Biochemist: The starting design is a nanobody against a hypervirulence associated protein TUDOR domain-containing protein from Gammaproteobacteria.

Target: MRDRVRLNPGEELKLEGSRTKGPLGETEIDTYSVINKAGEVVGSVVHSDHTAIKGFKRTQTLVQKDAEGSVLVDKRW

Starting nanobody: QVQLVESGGGLVQAGGTLKLSCAASGSTFIFDTVAWYRQAPGKQRELVASIIDFAITAYADSVKGRFTISKDNAENTLYLRMNSLKPEDTAVYYCKATERSDGTDAPYWGQGTQVTVSS

Predicted structure:
Amino acid sequence: MRDRVRLNPGEELKLEGSRTKGPLGETEIDTYSVINKAGEVVGSVVHSDHTAIKGFKRTQTLVQKDAEGSVLVDKRW
Amino acid sequence: QVQLVESGGGLVQAGGTLKLSCAASGSTFIFDTVAWYRQAPGKQRELVASIIDFAITAYADSVKGRFTISKDNAENTLYLRMNSLKPEDTAVYYCKATERSDGTDAPYWGQGTQVTVSS
């Protein structure tokens, strides 16, 4: 998923939380802050990863926002 | 119909503390992005602090360590606690809220509250 995140030089992702949804935990949801090289939060990334129970088809989504909450990246694959 | 109303502004001495409130009325919607902005005379409106995706806080560099954004979801109220105030913090402060995480809805804005910091 990192190849789909828009990071300026020196920016890093910091995992802030992880949770699962569904009775088998088939959807994993990870929330990240985007931290610049000064240690400031400049945005967020929310990544979901769903594995279908039948056939194990994988679907992912990624939404990145800036510090004002505006969407910079909205991908699914 | 959602309305945002700011309160808590006023005149304060440098080094002082203020707590701004922004109450949302006319709706029970939960906002996924809330923020404080400010605008000084002759300057563009600038982001002061935000809560993104319900939990991720961001601060302007000029206020980091002095200001704290928080919210009370049960009361639909956003707060900004401002410590160690400086004359440069003098501005009209506005609250902003967005209902949807996908960013498709237009944001709501308050009418603003004046903060004046005297030297």
């Amino acid at each position: 998923m990192r190849d789909r995140v828009r990071l300026n030089p020196g920016e890093e992702l910091k995992l802030e939380g992880s949770r699962t949804k569904g009775p088998l935990g088939e959807t994993e949801i990870d929330t990240y802050s985007v931290i610049n090289k000064a240690g400031e939060v400049v945005g967020s990334v929310v990544h979901s990863d769903h594995t279908a129970i039948k056939g194990f088809k994988r679907t992912q989504t990624l939404v990145q926002k800036d510090a004002e909450g505006s969407v910079l990246v909205d991908k699914r694959w | 119909q959602v309305q945002l109303v700011e309160s808590g502004g006023g005149l304060v001495q440098a080094g002082g503390t203020l707590k701004l409130s922004c109450a949302a009325s006319g709706s029970t919607f939960i906002f996924d992005t809330v923020a404080w902005y400010r605008q000084a005379p002759g300057k563009q409106r600038e982001l002061v602090a935000s809560i993104i995706d319900f939990a991720i806080t961001a601060y302007a560099d000029s206020v980091k360590g002095r200001f704290t954004i928080s919210k009370d979801n049960a009361e639909n109220t956003l707060y900004l606690r401002m410590n160690s105030l400086k004359p440069e913090d003098t501005a009209v402060y506005y609250c902003k809220a967005t209902e949807r995480s996908d960013g498709t809805d237009a944001p709501y804005w308050g009418q603003g509250t004046q903060v004046t910091v005297s030297s």

Numbering each chain sequentially, how does the binder sit?

Structural biologist: Every structure and outcome here is a computer prediction, with nothing measured. The binder's CDR2 lies against the target's strands, and its Asp32 and Asp53 form salt bridges with target Lys65. Framework residues meet the target's loops: binder Tyr37 hydrogen-bonds to target Glu68, binder Leu47 rests on target Ala67 and Glu68, and binder Lys64 pairs with target Glu40.

Biochemist: The first step is F54W+S101R. Binder Phe54 has no stable contact, and Ser101 in CDR3 only grazes target Lys65 and Val71. What happens?

Structural biologist: It scores above the start and becomes the baseline, the design that later replacements build on. Neither new side chain settles against the target, although binder Thr33 now meets target Gly69. The contacts leave the gain largely unexplained.

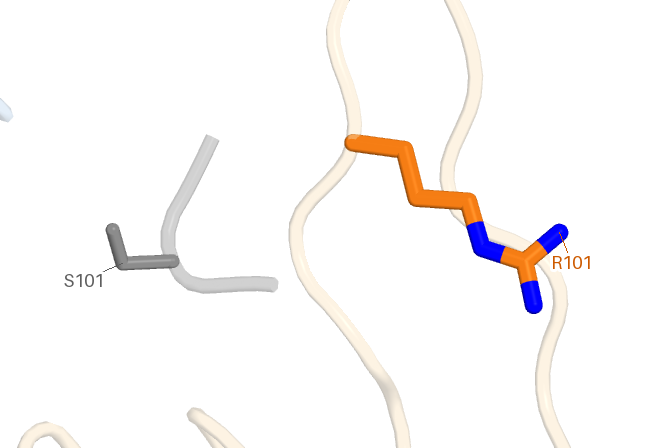
S101R, with the old binder overlaid on the new pose, the old side chain gray and the new orange; target residues, blue in close-ups, are too distant to appear. Each close-up shows one of several predicted models, with close polar atoms joined by dashes; the text goes by what most predictions agree on, which may be fewer bonds.

Biochemist: And D53Q+I56N? Besides its salt bridge, binder Asp53 hydrogen-bonds to target Ser44 and touches target Val46. Binder Ile56 covers the target's Glu16, Thr31, Ser33 and Ser44.

Structural biologist: This is predicted to weaken binding greatly, so the baseline stays. No reliable pose emerges. Losing either the negative charge or the nonpolar packing could be responsible.

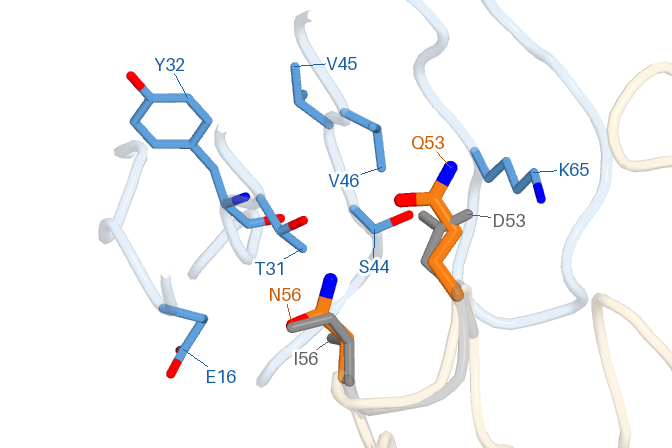
D53Q+I56N overlaid on the earlier pose, near target Glu16, Thr31, Ser44 and Lys65.

Biochemist: What about I52L+T104I? Binder Ile52 lies against the target's Gly43, Ser44, Lys65 and Ala67, while binder Thr104 has no lasting contact.

Structural biologist: The pair is predicted to strengthen binding, and both are kept. Binder Leu52 retains those contacts except target Lys65, and binder Ile104 stays unengaged. Leucine's shape may fit better, but the two effects cannot be separated.

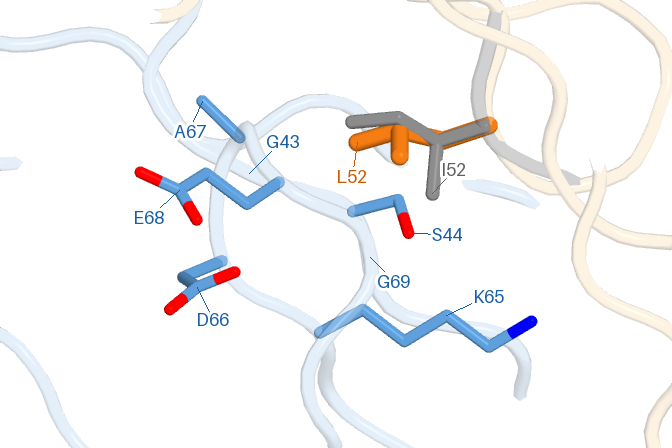
I52L beside target Gly43, Ser44, Lys65 and Ala67.

Biochemist: Next is I56L+P107S. Binder Ile56 still covers its patch of target strands, and binder Pro107 has no regular partner.

Structural biologist: That scores far below the baseline and is dropped. Its placement is uncertain. Leucine branches farther from the backbone than isoleucine, which might disturb packing in this version of the loop.

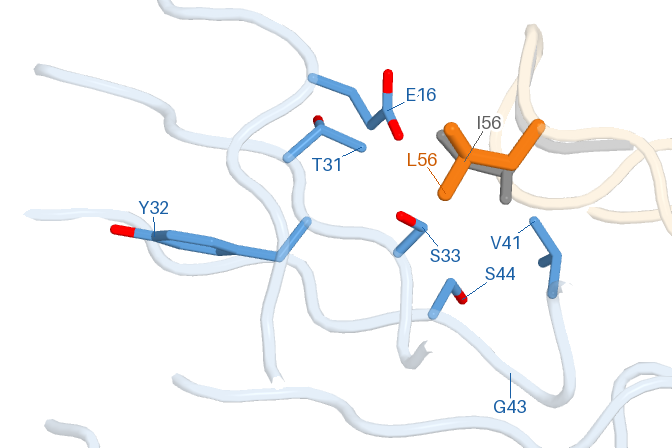
I56L near target Glu16, Thr31, Ser33 and Ser44.

Biochemist: How does I56L+R101S fare? It changes the same isoleucine and reverts binder Arg101, which holds nothing on the target.

Structural biologist: Predicted binding is much weaker, and neither replacement stays. There is no dependable structure to inspect, but suspicion falls on the shared leucine.

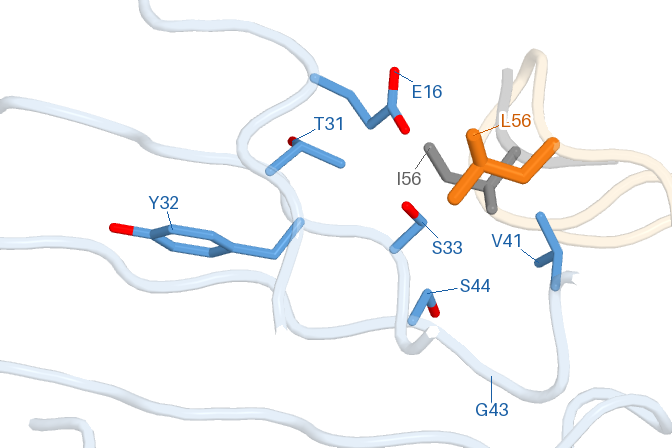
I56L with target Glu16, Ser33 and Val41.

Biochemist: And I56L+T98S, where binder Thr98 also lacks a stable contact?

Structural biologist: Again it falls far below the baseline, which stands, and the pose is unresolved. With three different CDR3 companions, I56L looks like the cause in these backgrounds.

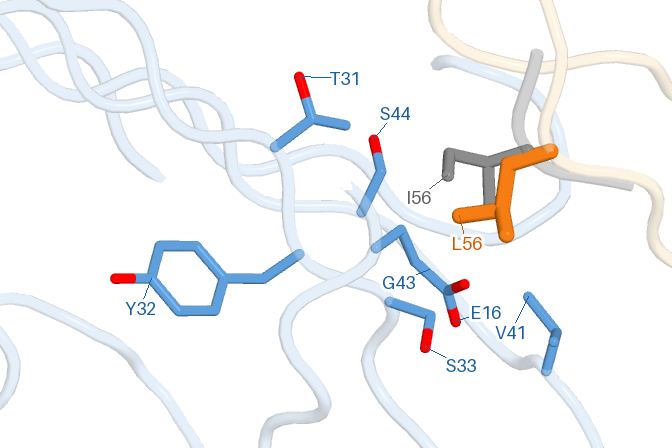
I56L facing target Thr31, Ser33 and Ser44.

Biochemist: Then A55D+I56L? Binder Ala55 adjoins that isoleucine but makes no persistent contact itself.

Structural biologist: This scores above the baseline, and both carry forward. Binder Leu56 touches the target's Glu16, Ser33 and Val41. Binder Trp54 gains target Glu16 and Gly17, and binder Asp53 adds packing against target Ser44. Binder Asp55 has no steady partner, so it may help the loop adopt a shape that accommodates leucine, though it is never tested alone. A replacement's effect can evidently depend on its neighbour.

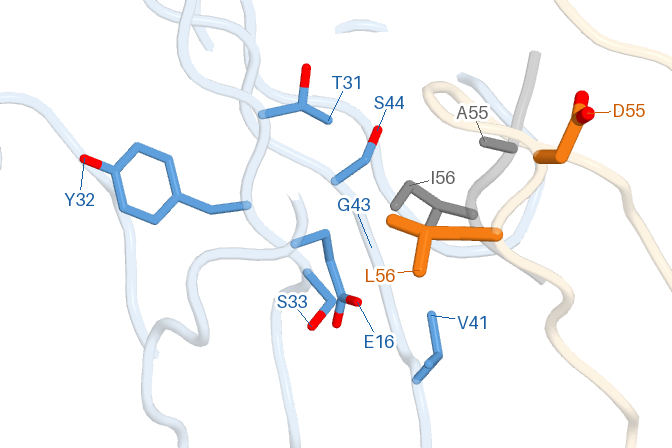
A55D+I56L near target Glu16, Ser33, Val41 and Ser44.

Biochemist: What does T33Y+S50V do? Binder Thr33 touches target Lys65 and Gly69, and binder Ser50 hydrogen-bonds to the backbone of target Ala67.

Structural biologist: It is predicted to weaken binding sharply and is set aside. No trustworthy pose results. Valine's side chain cannot make that hydrogen bond, and tyrosine may crowd the target's loop; either could matter.

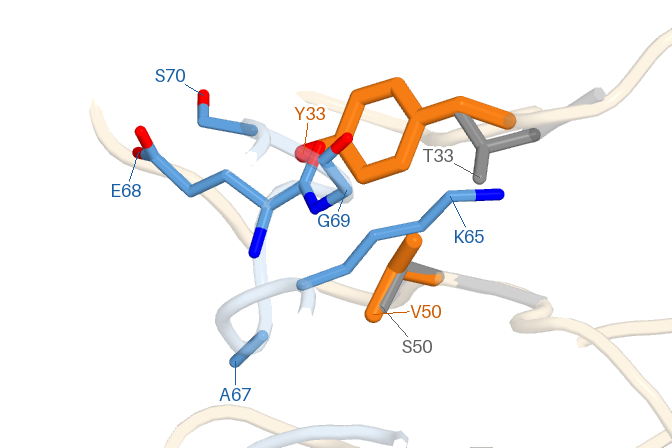
T33Y+S50V overlaid on the earlier pose, beside target Lys65, Ala67 and Gly69.

Biochemist: Consider W54G+R100Y. Binder Trp54 now lies on the target's Glu16, Gly17 and Thr31. Binder Arg100 touches target Val71 and forms a salt bridge with target Asp74.

Structural biologist: The variant scores far below the baseline and is discarded. Its arrangement is unclear, but it removes both a broad aromatic surface and a charge pair, plausibly costly losses.

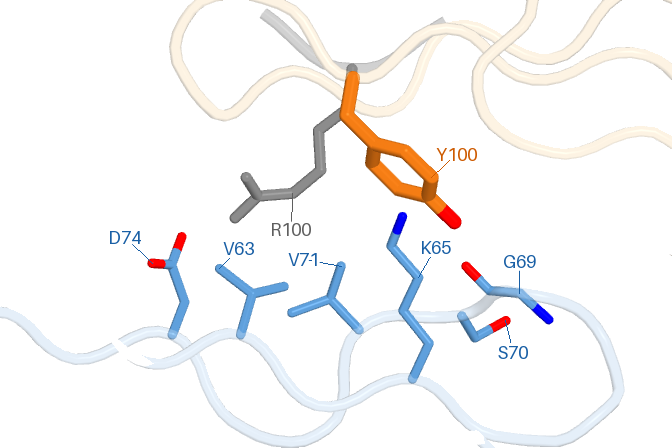
R100Y overlaid on the earlier pose, near target Val71 and Asp74.

Biochemist: And L52F+L56Y? Binder Leu52 sits on the target's Gly43, Ser44 and Ala67, and binder Leu56 on the target's Glu16, Ser33 and Val41.

Structural biologist: Modelled binding weakens greatly, so both leucines remain. The variant cannot be placed with confidence. Aromatic rings may be too bulky where CDR2 approaches the strands so closely.

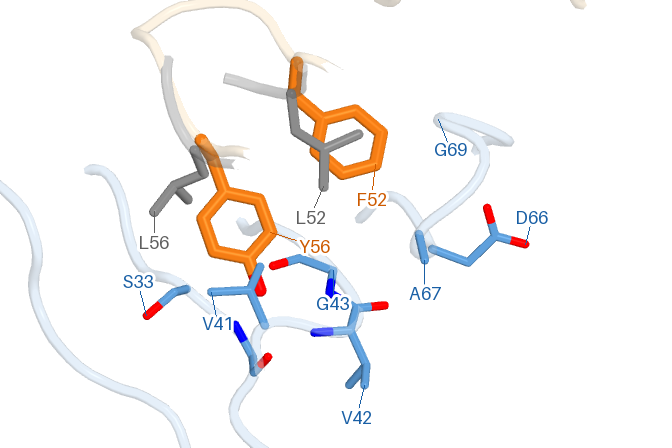
L52F+L56Y overlaid on the earlier pose, with target Ser33, Val41, Gly43 and Ala67.

Biochemist: What of L52G+R100Y, which changes the binder's leucine over target Gly43 and its arginine paired with target Asp74?

Structural biologist: It lands far below the baseline and goes no further. Without a settled pose, I can only infer that glycine leaves a gap, that the missing charge matters, or both.

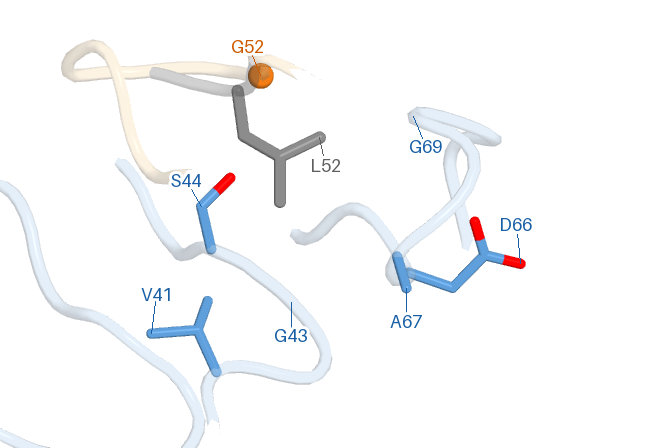
L52G overlaid on the earlier pose, by target Gly43, Ser44 and Ala67.

Biochemist: The next step, T33F+R100S, replaces that arginine and the binder's threonine against target Lys65 and Gly69.

Structural biologist: This also scores far below, leaving the baseline unchanged, but here there is a pose to read. Binder Phe33 touches target Glu68 and Gly69, while binder Ser100 holds nothing. Binder Asp53 loses its packing against target Lys65, as does binder Ala58 against target Ala67. The ring may shift the binder, on top of the lost salt bridge to target Asp74.

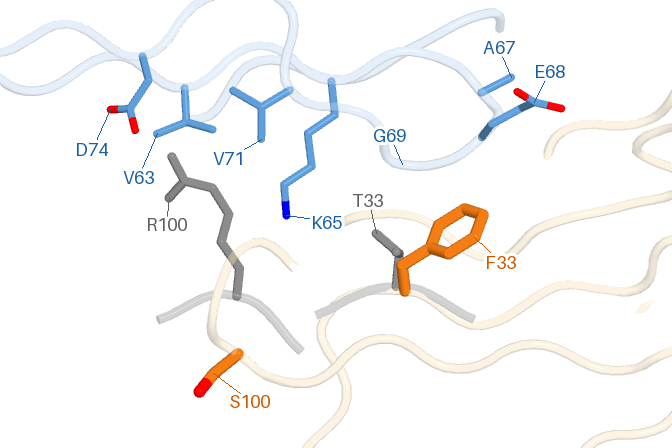
T33F+R100S with target Lys65, Glu68, Gly69, Val71 and Asp74.

Biochemist: How about T33I+W54G, altering the same threonine and the binder's tryptophan over target Glu16 and Gly17?

Structural biologist: Binding is predicted to weaken severely, and neither is adopted. The pose is indeterminate. Losing the tryptophan fits the earlier W54G result, though a larger side chain at binder position 33 may also hurt.

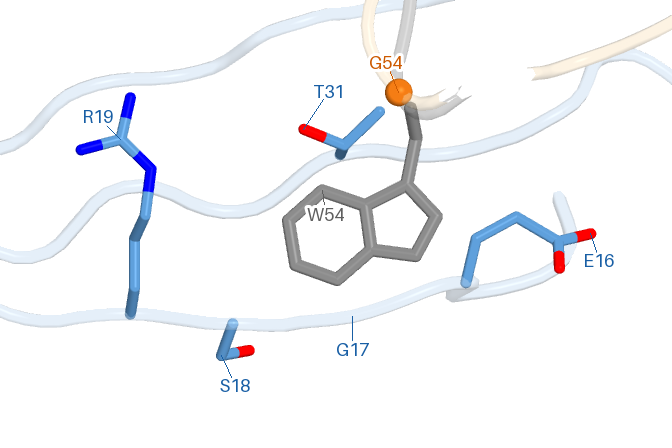
W54G overlaid on the earlier pose, near target Glu16, Gly17 and Thr31.

Biochemist: And D53T+D105R? Binder Asp53 engages the target's Ser44, Val46 and Lys65, whereas binder Asp105 just brushes target Val71.

Structural biologist: It scores far below the baseline, so both aspartates stay. No convincing complex appears. Like glutamine earlier, threonine cannot form the salt bridge, and the added arginine might repel target Lys65.

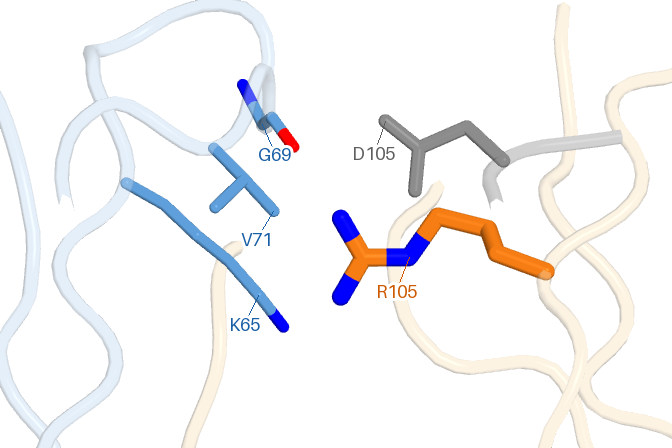
D105R overlaid on the earlier pose, with target Lys65, Gly69 and Val71.

Biochemist: What happens with W54G+L56T? Both of the old binder residues lean on the strands around target Glu16.

Structural biologist: Expected binding drops steeply, and the baseline holds. The geometry is uncertain, but both replacements shrink the nonpolar surface available to cover those strands, and glycine may loosen the loop.

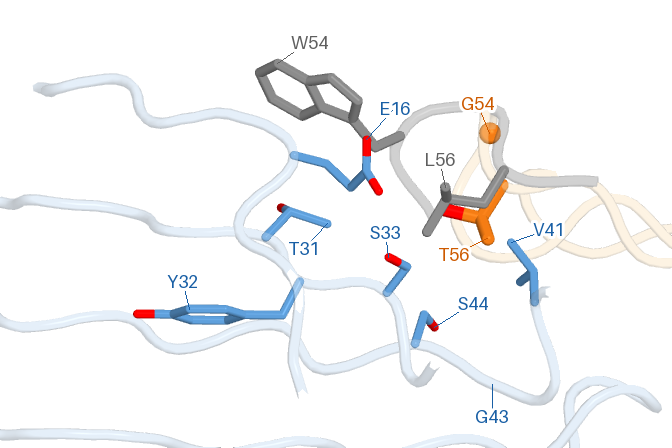
W54G+L56T overlaid on the earlier pose, beside target Glu16, Thr31, Ser33 and Val41.

Biochemist: And A58P+P107S? Binder Ala58 touches target Ala67, and binder Pro107 remains without a stable contact.

Structural biologist: This scores above the baseline, and both are retained. Binder Pro58 reaches target Val41 as well as Ala67, while binder Ser107 is unengaged. Proline may add packing and stiffen the end of CDR2, although its contribution is not isolated.

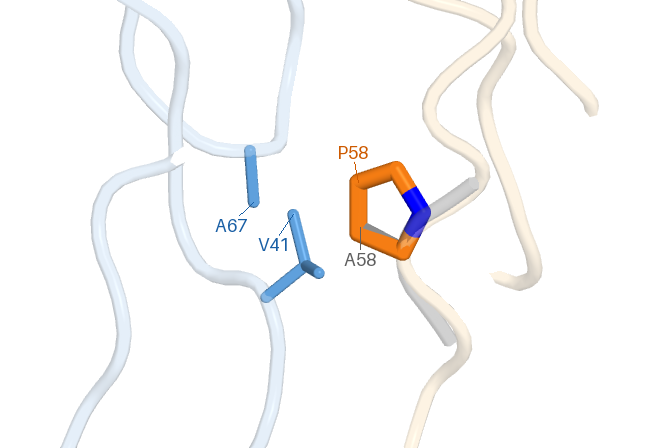
A58P with target Val41 and Ala67.

Biochemist: Which design is best overall?

Structural biologist: That one, which scores far above the start and has a confidently predicted interface. It carries I52L+F54W+A55D+I56L+A58P+S101R+T104I+P107S.

Final nanobody: QVQLVESGGGLVQAGGTLKLSCAASGSTFIFDTVAWYRQAPGKQRELVASILDWDLTPYADSVKGRFTISKDNAENTLYLRMNSLKPEDTAVYYCKATERRDGIDASYWGQGTQVTVSS

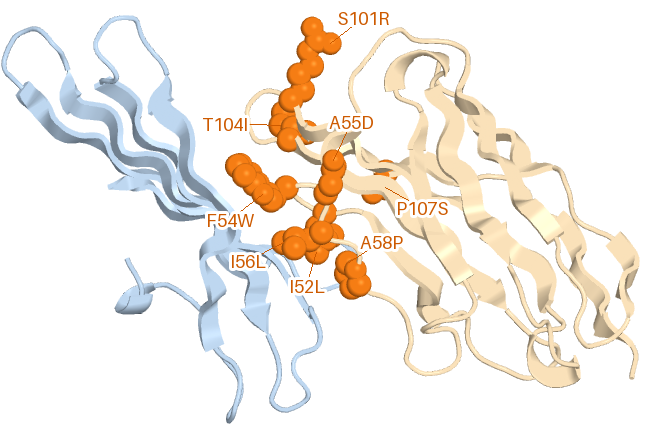
The whole final complex, with the target pale blue, the binder pale orange and side chains that differ from the start as orange spheres.

Biochemist: So what does this target want from a binder?

Structural biologist: The predictions favor a closely fitted CDR2. On the binder, that means acidic Asp53 for target Lys65 and Ser44, a broad aromatic at 54, medium aliphatic side chains at 52 and 56, and proline at 58. Leucine at 56 is favored only alongside Asp55.

Around that core, they favor keeping the binder's small Thr33, its Ser50 hydroxyl and its positive Arg100 facing target Asp74. The binder's Asp32, Tyr37, Leu47 and Lys64 also make contacts but are never varied.

They argue against glycine at binder positions 52 or 54, aromatics at 52 and 56 together, small polar residues at 56, extra bulk at 33, and losing the charge at 53 or 100. Since every step pairs two replacements, each preference for a single position remains an inference.